# Mutating an antibody Fv against a DUF7344 protein

The target is a DUF7344 domain-containing protein from Natrialbaceae.

Target sequence: MVVWSTVEALVAIVAAVDETVVHALHSAGALAHTARRRALSILLEREPVGRERLAALLAADEAVPHDDAERIELTLHHEHLPRLEAELFVEYDHRSGDVVLWKEPDAVRESLESV

Starting heavy (HC) and light (LC) variable domains, each numbered sequentially: VH: QVQLPESGPRLVKPSETLSLTCSVSGESISSSSYYWTWIRQHPGKGLEWIGNINHSGTTNYSPSLKTRLTISIDTSKNQFYLRLNSATAADTAVYYCARALPRKDESGETYQRMDVWGQGTTVTVSS VL: DIVMTQSPLSLPVTPGEPASISCRSSQSSVDPNVPQYADWYLQKPGQSPQLLIYLNSFRASGVPDRFSGSGSGTYFTLKISRVEAEDVGVYYCMQSGEDTLTFGQGTKVEIK

Nothing here is measured in the lab: all structures and effects on binding are model predictions.

## 1. HC S56R, HC D105Y and LC S29P

The starting design is the first baseline. HC D105, in CDR-H3, only grazes target R46 and E47, while HC S56 (CDR-H2) and LC S29 (CDR-L1) make no lasting contact.

The predicted effect on binding is strongly unfavorable. The mutant has no reliable binding pose, and the baseline stays. The few original contacts do not explain this, although proline or a bulky side chain could distort a loop.

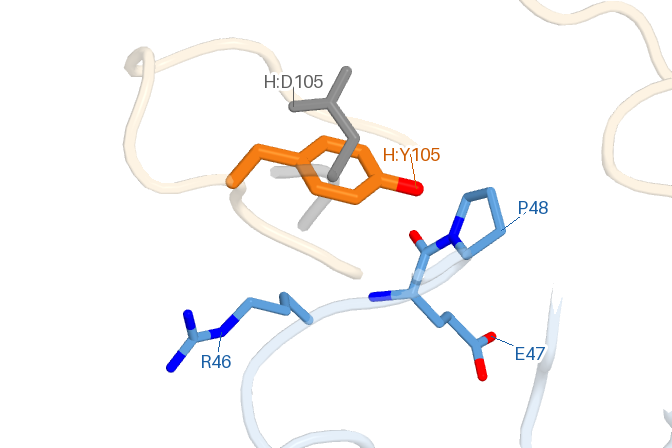
HC D105Y is overlaid on the baseline pose near target R46, E47 and P48, with the old side chain gray, the new one orange and target residues blue. Throughout, dashed lines are the polar contacts of just the one model drawn; the text counts only contacts that most of the models share.

## 2. HC D105T

This mutation puts a small, neutral threonine where HC D105 brushes target R46 and E47.

Predicted affinity is neither gained nor lost to any clear degree, so the baseline is unchanged. Threonine touches the same residues just as lightly, suggesting that the charge here matters little.

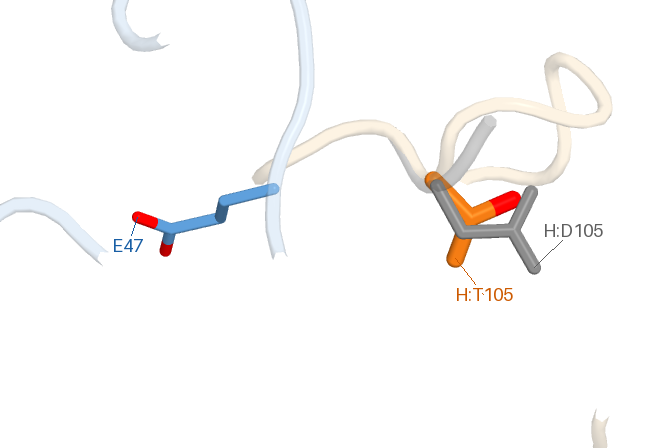
HC D105T is shown beside target E47.

## 3. HC R99V and HC R113Y

These arginines lie toward opposite ends of CDR-H3. HC R99 forms a salt bridge with target E104, and HC R113 forms one with target E47.

In the computational screen, the pair is predicted to weaken binding sharply and is dropped. No dependable complex emerges. Neither replacement is positively charged, so both glutamates probably lose a partner, though the two losses cannot be weighed separately.

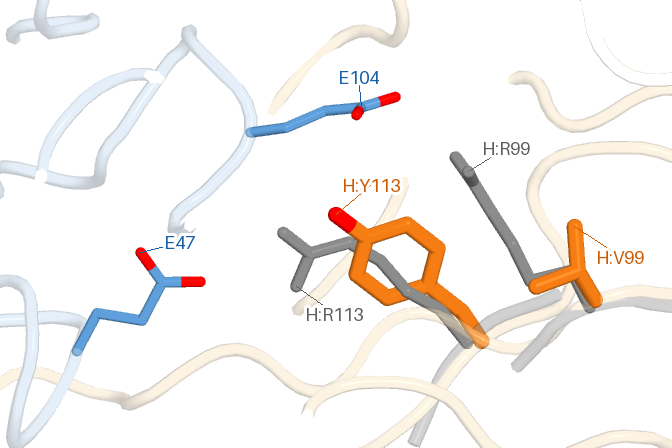
HC R113Y and HC R99V are overlaid on the baseline pose with target E47 and E104.

## 4. HC R103T and HC R113T

Both CDR-H3 arginines form salt bridges with target E47. HC R103 also lies against that residue and hydrogen-bonds to the backbone of target L43 and L44.

For binding to the target, the prediction is highly unfavorable, and the baseline stands. The model cannot place the mutant with any certainty. Threonine is short and uncharged, so it likely can neither balance E47 nor reach the backbone of the target helix.

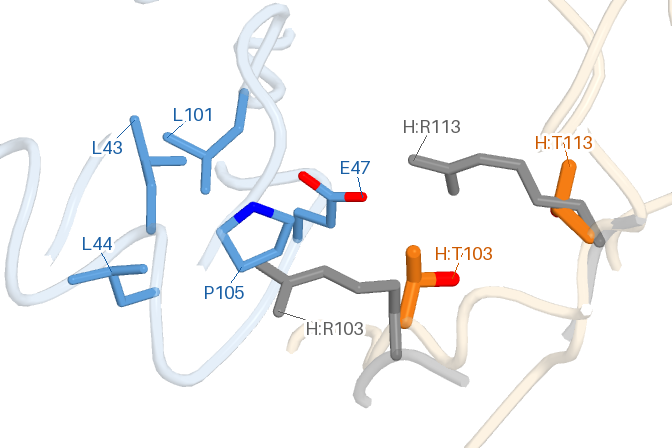
HC R103T and HC R113T are overlaid on the baseline pose near target L43, L44, E47, L101 and P105.

## 5. HC S33Q and HC M114L

HC S33, in CDR-H1, hydrogen-bonds to target D106. HC M114, in CDR-H3, has no persistent contact with the target.

As a result of these mutations, predicted affinity is gained, and this mutant becomes the baseline. HC Q33 rests against target P105 and D106 and hydrogen-bonds to the D106 backbone, while HC S31 loses its bond to D106. Glutamine's longer reach plausibly helps it cover this helical patch. HC L114 still makes no contact, but an indirect contribution remains possible.

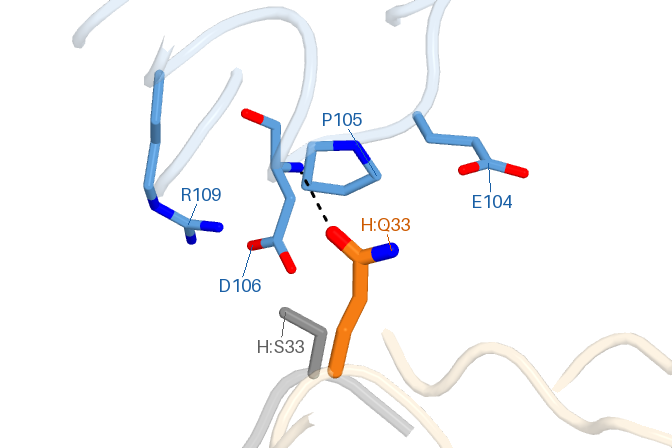
HC S33Q is shown with target E104, P105, D106 and R109.

## 6. HC Y34W and HC R103Y

HC Y34, in CDR-H1, hydrogen-bonds to target E104. HC R103 bonds to the backbone of target L43 and L44, pairs with E47 and now also touches P105.

The screen predicts much weaker binding, and neither mutation is kept. No trustworthy pose is found. Tyrosine lacks arginine's charge and its several hydrogen-bond donors, while tryptophan adds bulk and removes a hydroxyl. Either change could be responsible.

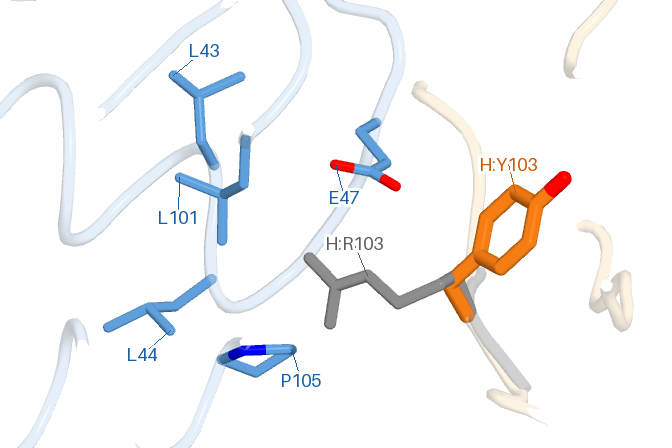
HC R103Y is overlaid on the baseline pose among target L43, L44, E47, L101 and P105.

## 7. LC S61T

LC S61, in CDR-L2, sits against target W102. Threonine adds a methyl group.

The mutation has essentially no effect on predicted binding and is not adopted. LC T61 only skims the tryptophan, so this contact appears to tolerate some loosening.

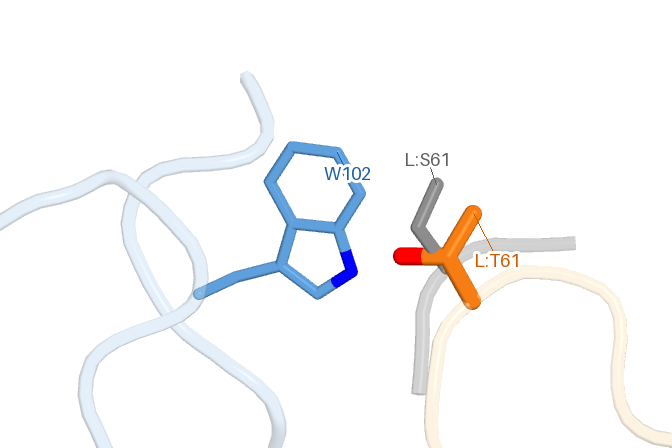
LC S61T is shown next to target W102.

## 8. LC F58D

The ring of LC F58, in CDR-L2, lies across target strand residues E91, D93, D98 and V100.

As a result of LC F58D, much of the predicted affinity is lost, and phenylalanine stays. The mutant has no well-defined pose. Aspartate removes a broad nonpolar surface and brings negative charge to an acidic patch, and both effects probably hurt.

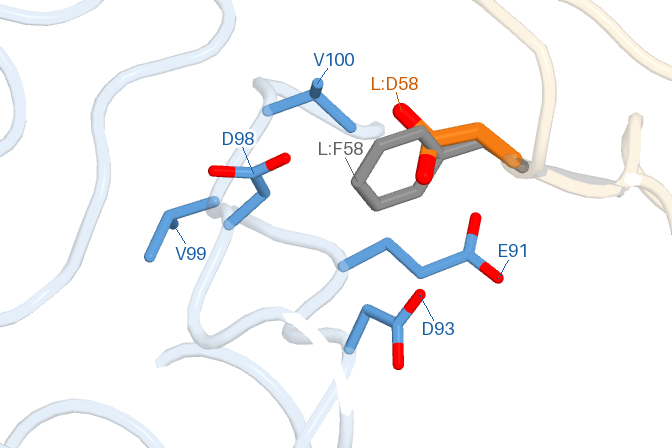
LC F58D is overlaid on the baseline pose against target E91, D93, D98, V99 and V100.

## 9. HC Q33S and LC E98G

HC Q33, which touches target P105 and D106 and bonds to the D106 backbone, reverts to serine. LC E98, in CDR-L3, has no regular target contact.

In the screen, this pair is predicted to weaken binding, so the baseline holds. HC S33 hydrogen-bonds to D106 but lacks glutamine's packing, and LC G98 stays out of contact. Meanwhile, HC E106 gains a salt bridge with target R46 and loses touch with V49. The result fits a preference for glutamine at HC 33, although glycine might also loosen CDR-L3.

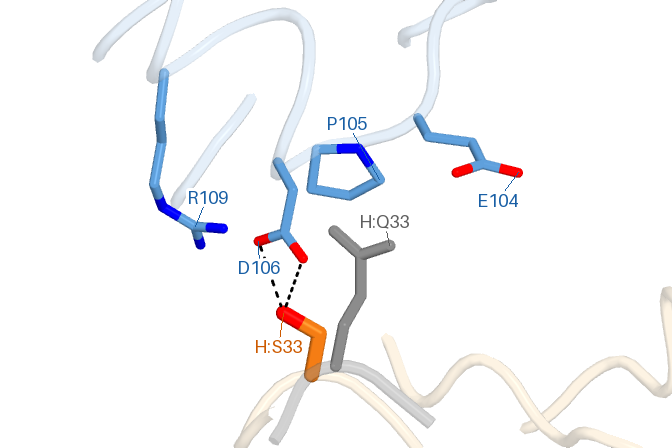
HC Q33S is shown with target E104, P105, D106 and R109.

## 10. LC Y54F

LC Y54, a framework residue just before CDR-L2, leans on target V100. The mutation removes only its hydroxyl.

The predicted effect is favorable, and LC F54 joins the baseline. The ring still meets V100, so the contacts alone do not explain the gain. One possibility is that phenylalanine avoids burying a polar group beside the hydrophobic valine.

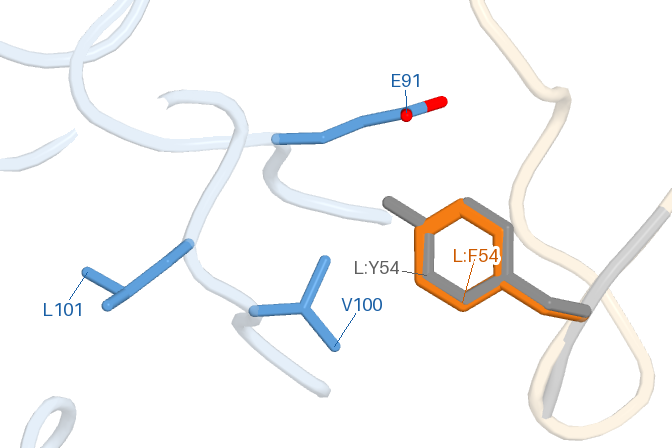
LC Y54F is shown near target E91, V100 and L101.

## 11. HC R113Y, LC Y37W and LC R59K

HC R113 forms a salt bridge with target E47. LC Y37 (CDR-L1) rests on target P48, and LC R59 (CDR-L2) makes only glancing contact with E91.

With these mutations, predicted affinity falls steeply, and the baseline is retained. The model settles on no reliable complex. As in mutants 3 and 4, the charge of HC R113 is gone, making it a likely cause, though tryptophan could also crowd P48.

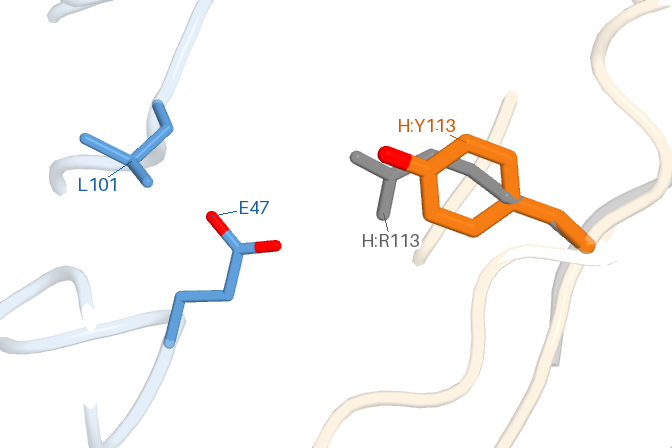
HC R113Y is shown with target E47 and L101.

## 12. LC F54S and LC F58K

Both LC phenylalanines contact target V100, and LC F58 also covers E91, D93 and D98.

The screen predicts a severe weakening of binding, with no credible pose, and both rings are kept. Lysine might seem a good match for the acidic patch, but its charge does not rescue this mutant. Aromatic cover over V100 probably matters more, although the rings are removed together here.

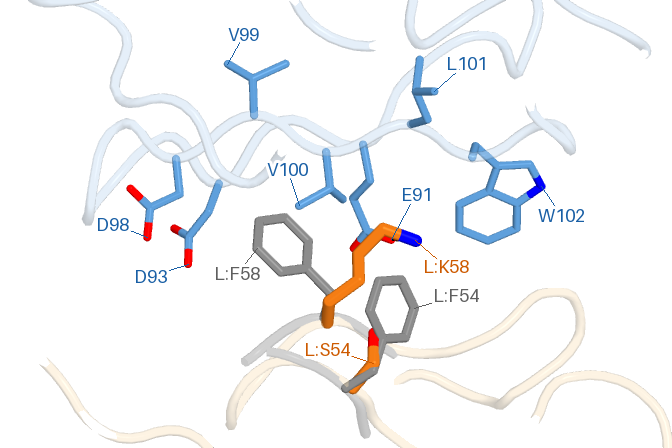
LC F58K and LC F54S are shown against target E91, D93, D98 and V99 through W102.

## 13. HC R99T, HC Y111F and LC Y37F

HC R99 pairs with target E104. HC Y111, in CDR-H3, hydrogen-bonds to target E47, including its backbone, and LC Y37 lies against P48.

The combination is predicted to be very unfavorable and is set aside. Its placement on the target is uncertain. Losing the E104 salt bridge, as in mutant 3, is a plausible cause, but the two missing hydroxyls may contribute.

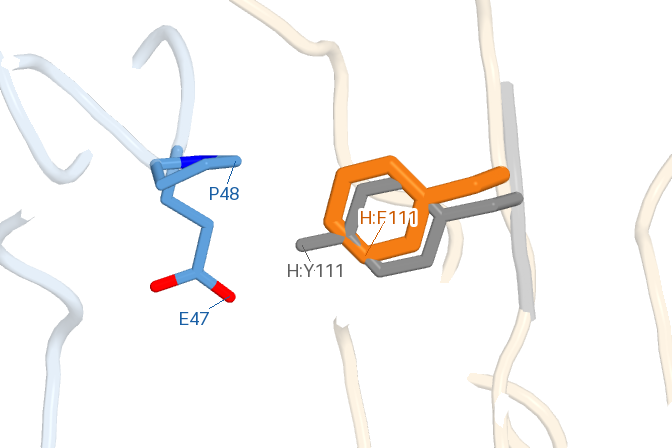
HC Y111F is shown beside target E47 and P48.

## 14. HC Y34N, HC Y111H and LC L55V

HC Y34 and HC Y111 hydrogen-bond to target E104 and E47, respectively. LC L55, in CDR-L2, nestles against E47 and P48.

As a result of these mutations, predicted affinity is about the same, and the baseline carries on. HC N34 and HC H111 make no sustained contact, LC V55 touches P48 and V100, and HC Q33 lets go of P105 and D106. In exchange, HC R103 bonds to the E47 backbone, and LC Y37 meets and hydrogen-bonds to target D98. The new contacts may offset the losses, and neither HC tyrosine appears indispensable.

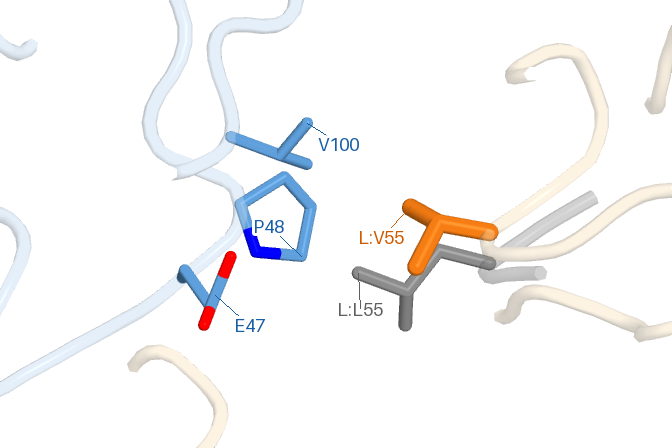
LC L55V is shown with target E47, P48 and V100.

## 15. LC F58W

Tryptophan replaces the LC F58 ring that spans target E91, D93, D98 and V100.

In the screen, the mutation is predicted to leave binding roughly unchanged, so LC F58 remains. Tryptophan keeps those contacts and adds V99, while HC Q33 gains a hydrogen bond to target R109. Taken with mutants 8 and 12, this suggests that the site suits an aromatic ring but does not reward extra size.

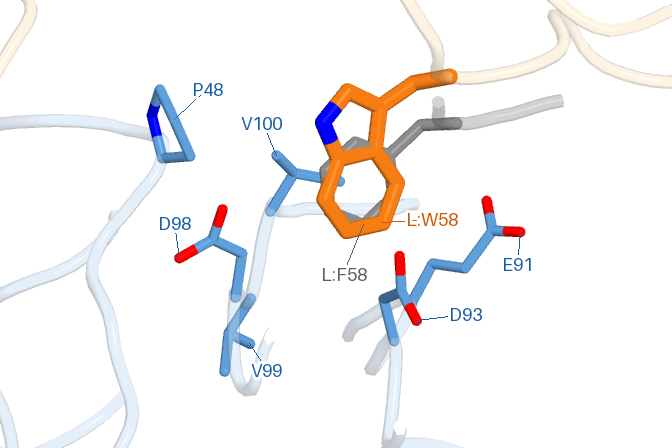
LC F58W is shown near target P48, E91, D93, D98, V99 and V100.

## 16. HC R113T

This mutation changes only HC R113, a salt-bridge partner of target E47.

The predicted effect is strongly unfavorable, and arginine stays. No convincing pose survives, even with HC R103 still present. This isolates what mutants 3, 4 and 11 suggest: HC R113 is critical in the model, probably because E47 needs its long, positive side chain.

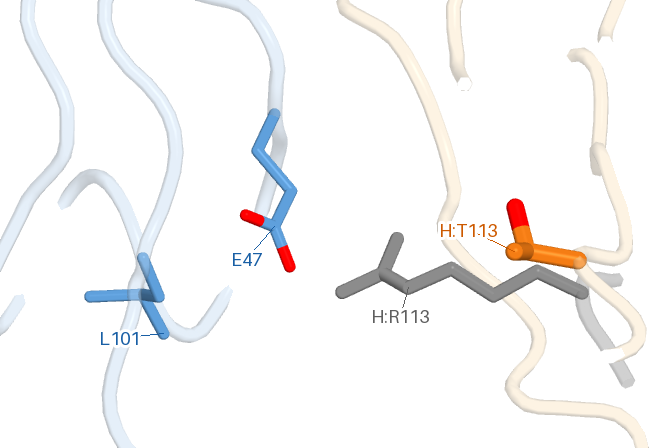
HC R113T is shown with target E47 and L101.

## 17. HC E106L, HC Y111R and HC D115A

All three positions are in CDR-H3. HC E106 touches target R46 and V49 and forms a salt bridge with R53. HC Y111 hydrogen-bonds to target E47, and HC D115 sits near the like charge of E104.

With these mutations, predicted affinity rises, and the mutant becomes the baseline. HC L106 lies against R46 and R53, giving up the salt bridge and the V49 contact. HC R111 and HC A115 make no consistent contact, while HC Y34 now presses against E104. Relief of repulsion at E104, leucine's fit against the arginine stems and a more positive loop facing an acidic target could all help. None can be credited alone.

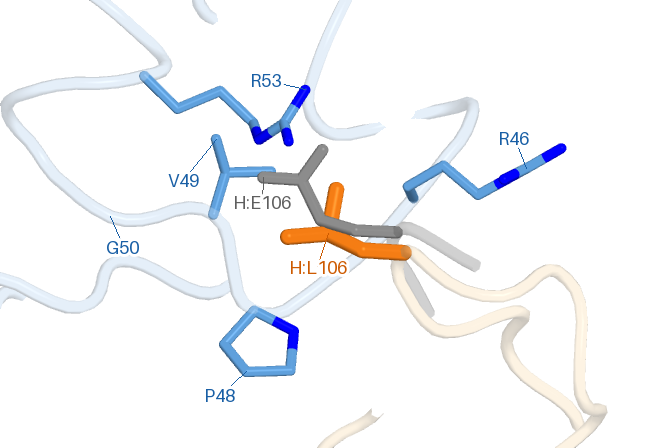
HC E106L is shown among target R46, P48, V49, G50 and R53.

## What this target wants from a binder

Mutant 17 is the best design overall, with a confidently modelled interface and far better predicted binding than the start. It carries HC S33Q, E106L, Y111R, M114L and D115A, plus LC Y54F.

Final sequence: VH: QVQLPESGPRLVKPSETLSLTCSVSGESISSSQYYWTWIRQHPGKGLEWIGNINHSGTTNYSPSLKTRLTISIDTSKNQFYLRLNSATAADTAVYYCARALPRKDLSGETRQRLAVWGQGTTVTVSS VL: DIVMTQSPLSLPVTPGEPASISCRSSQSSVDPNVPQYADWYLQKPGQSPQLLIFLNSFRASGVPDRFSGSGSGTYFTLKISRVEAEDVGVYYCMQSGEDTLTFGQGTKVEIK

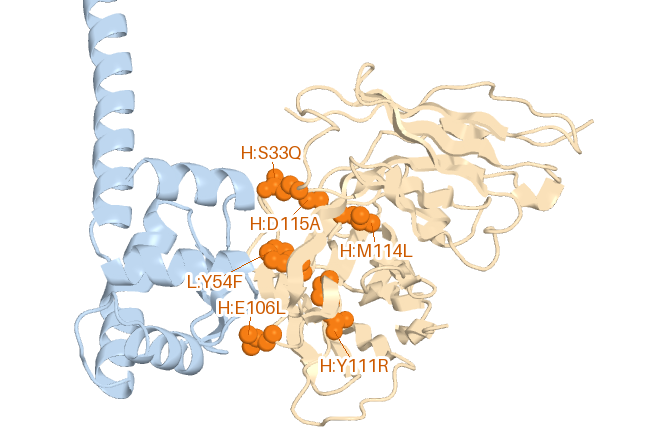
The final complex shows the target in pale blue, the binder in pale orange and the side chains that differ from the start as orange spheres.

The predictions favor long, positive CDR-H3 side chains facing the target's glutamates. The evidence is strongest for HC R113 at target E47. HC R103, which grips E47 and the L43 and L44 backbone, and HC R99, which pairs with E104, also look important, though neither is mutated alone.

Over the target strands around V100, the predictions favor aromatic rings: phenylalanine rather than tyrosine at LC 54, and phenylalanine or tryptophan at LC 58. With less certainty, they favor glutamine at HC 33 beside target D106, leucine at HC 106 against R46 and R53, and a neutral residue at HC 115 near E104.

The changes they argue against are removing the HC arginines at 99, 103 and 113, trading the LC rings at 54 and 58 for small polar or charged residues, and placing negative charge against the acidic patch of target E91, D93 and D98.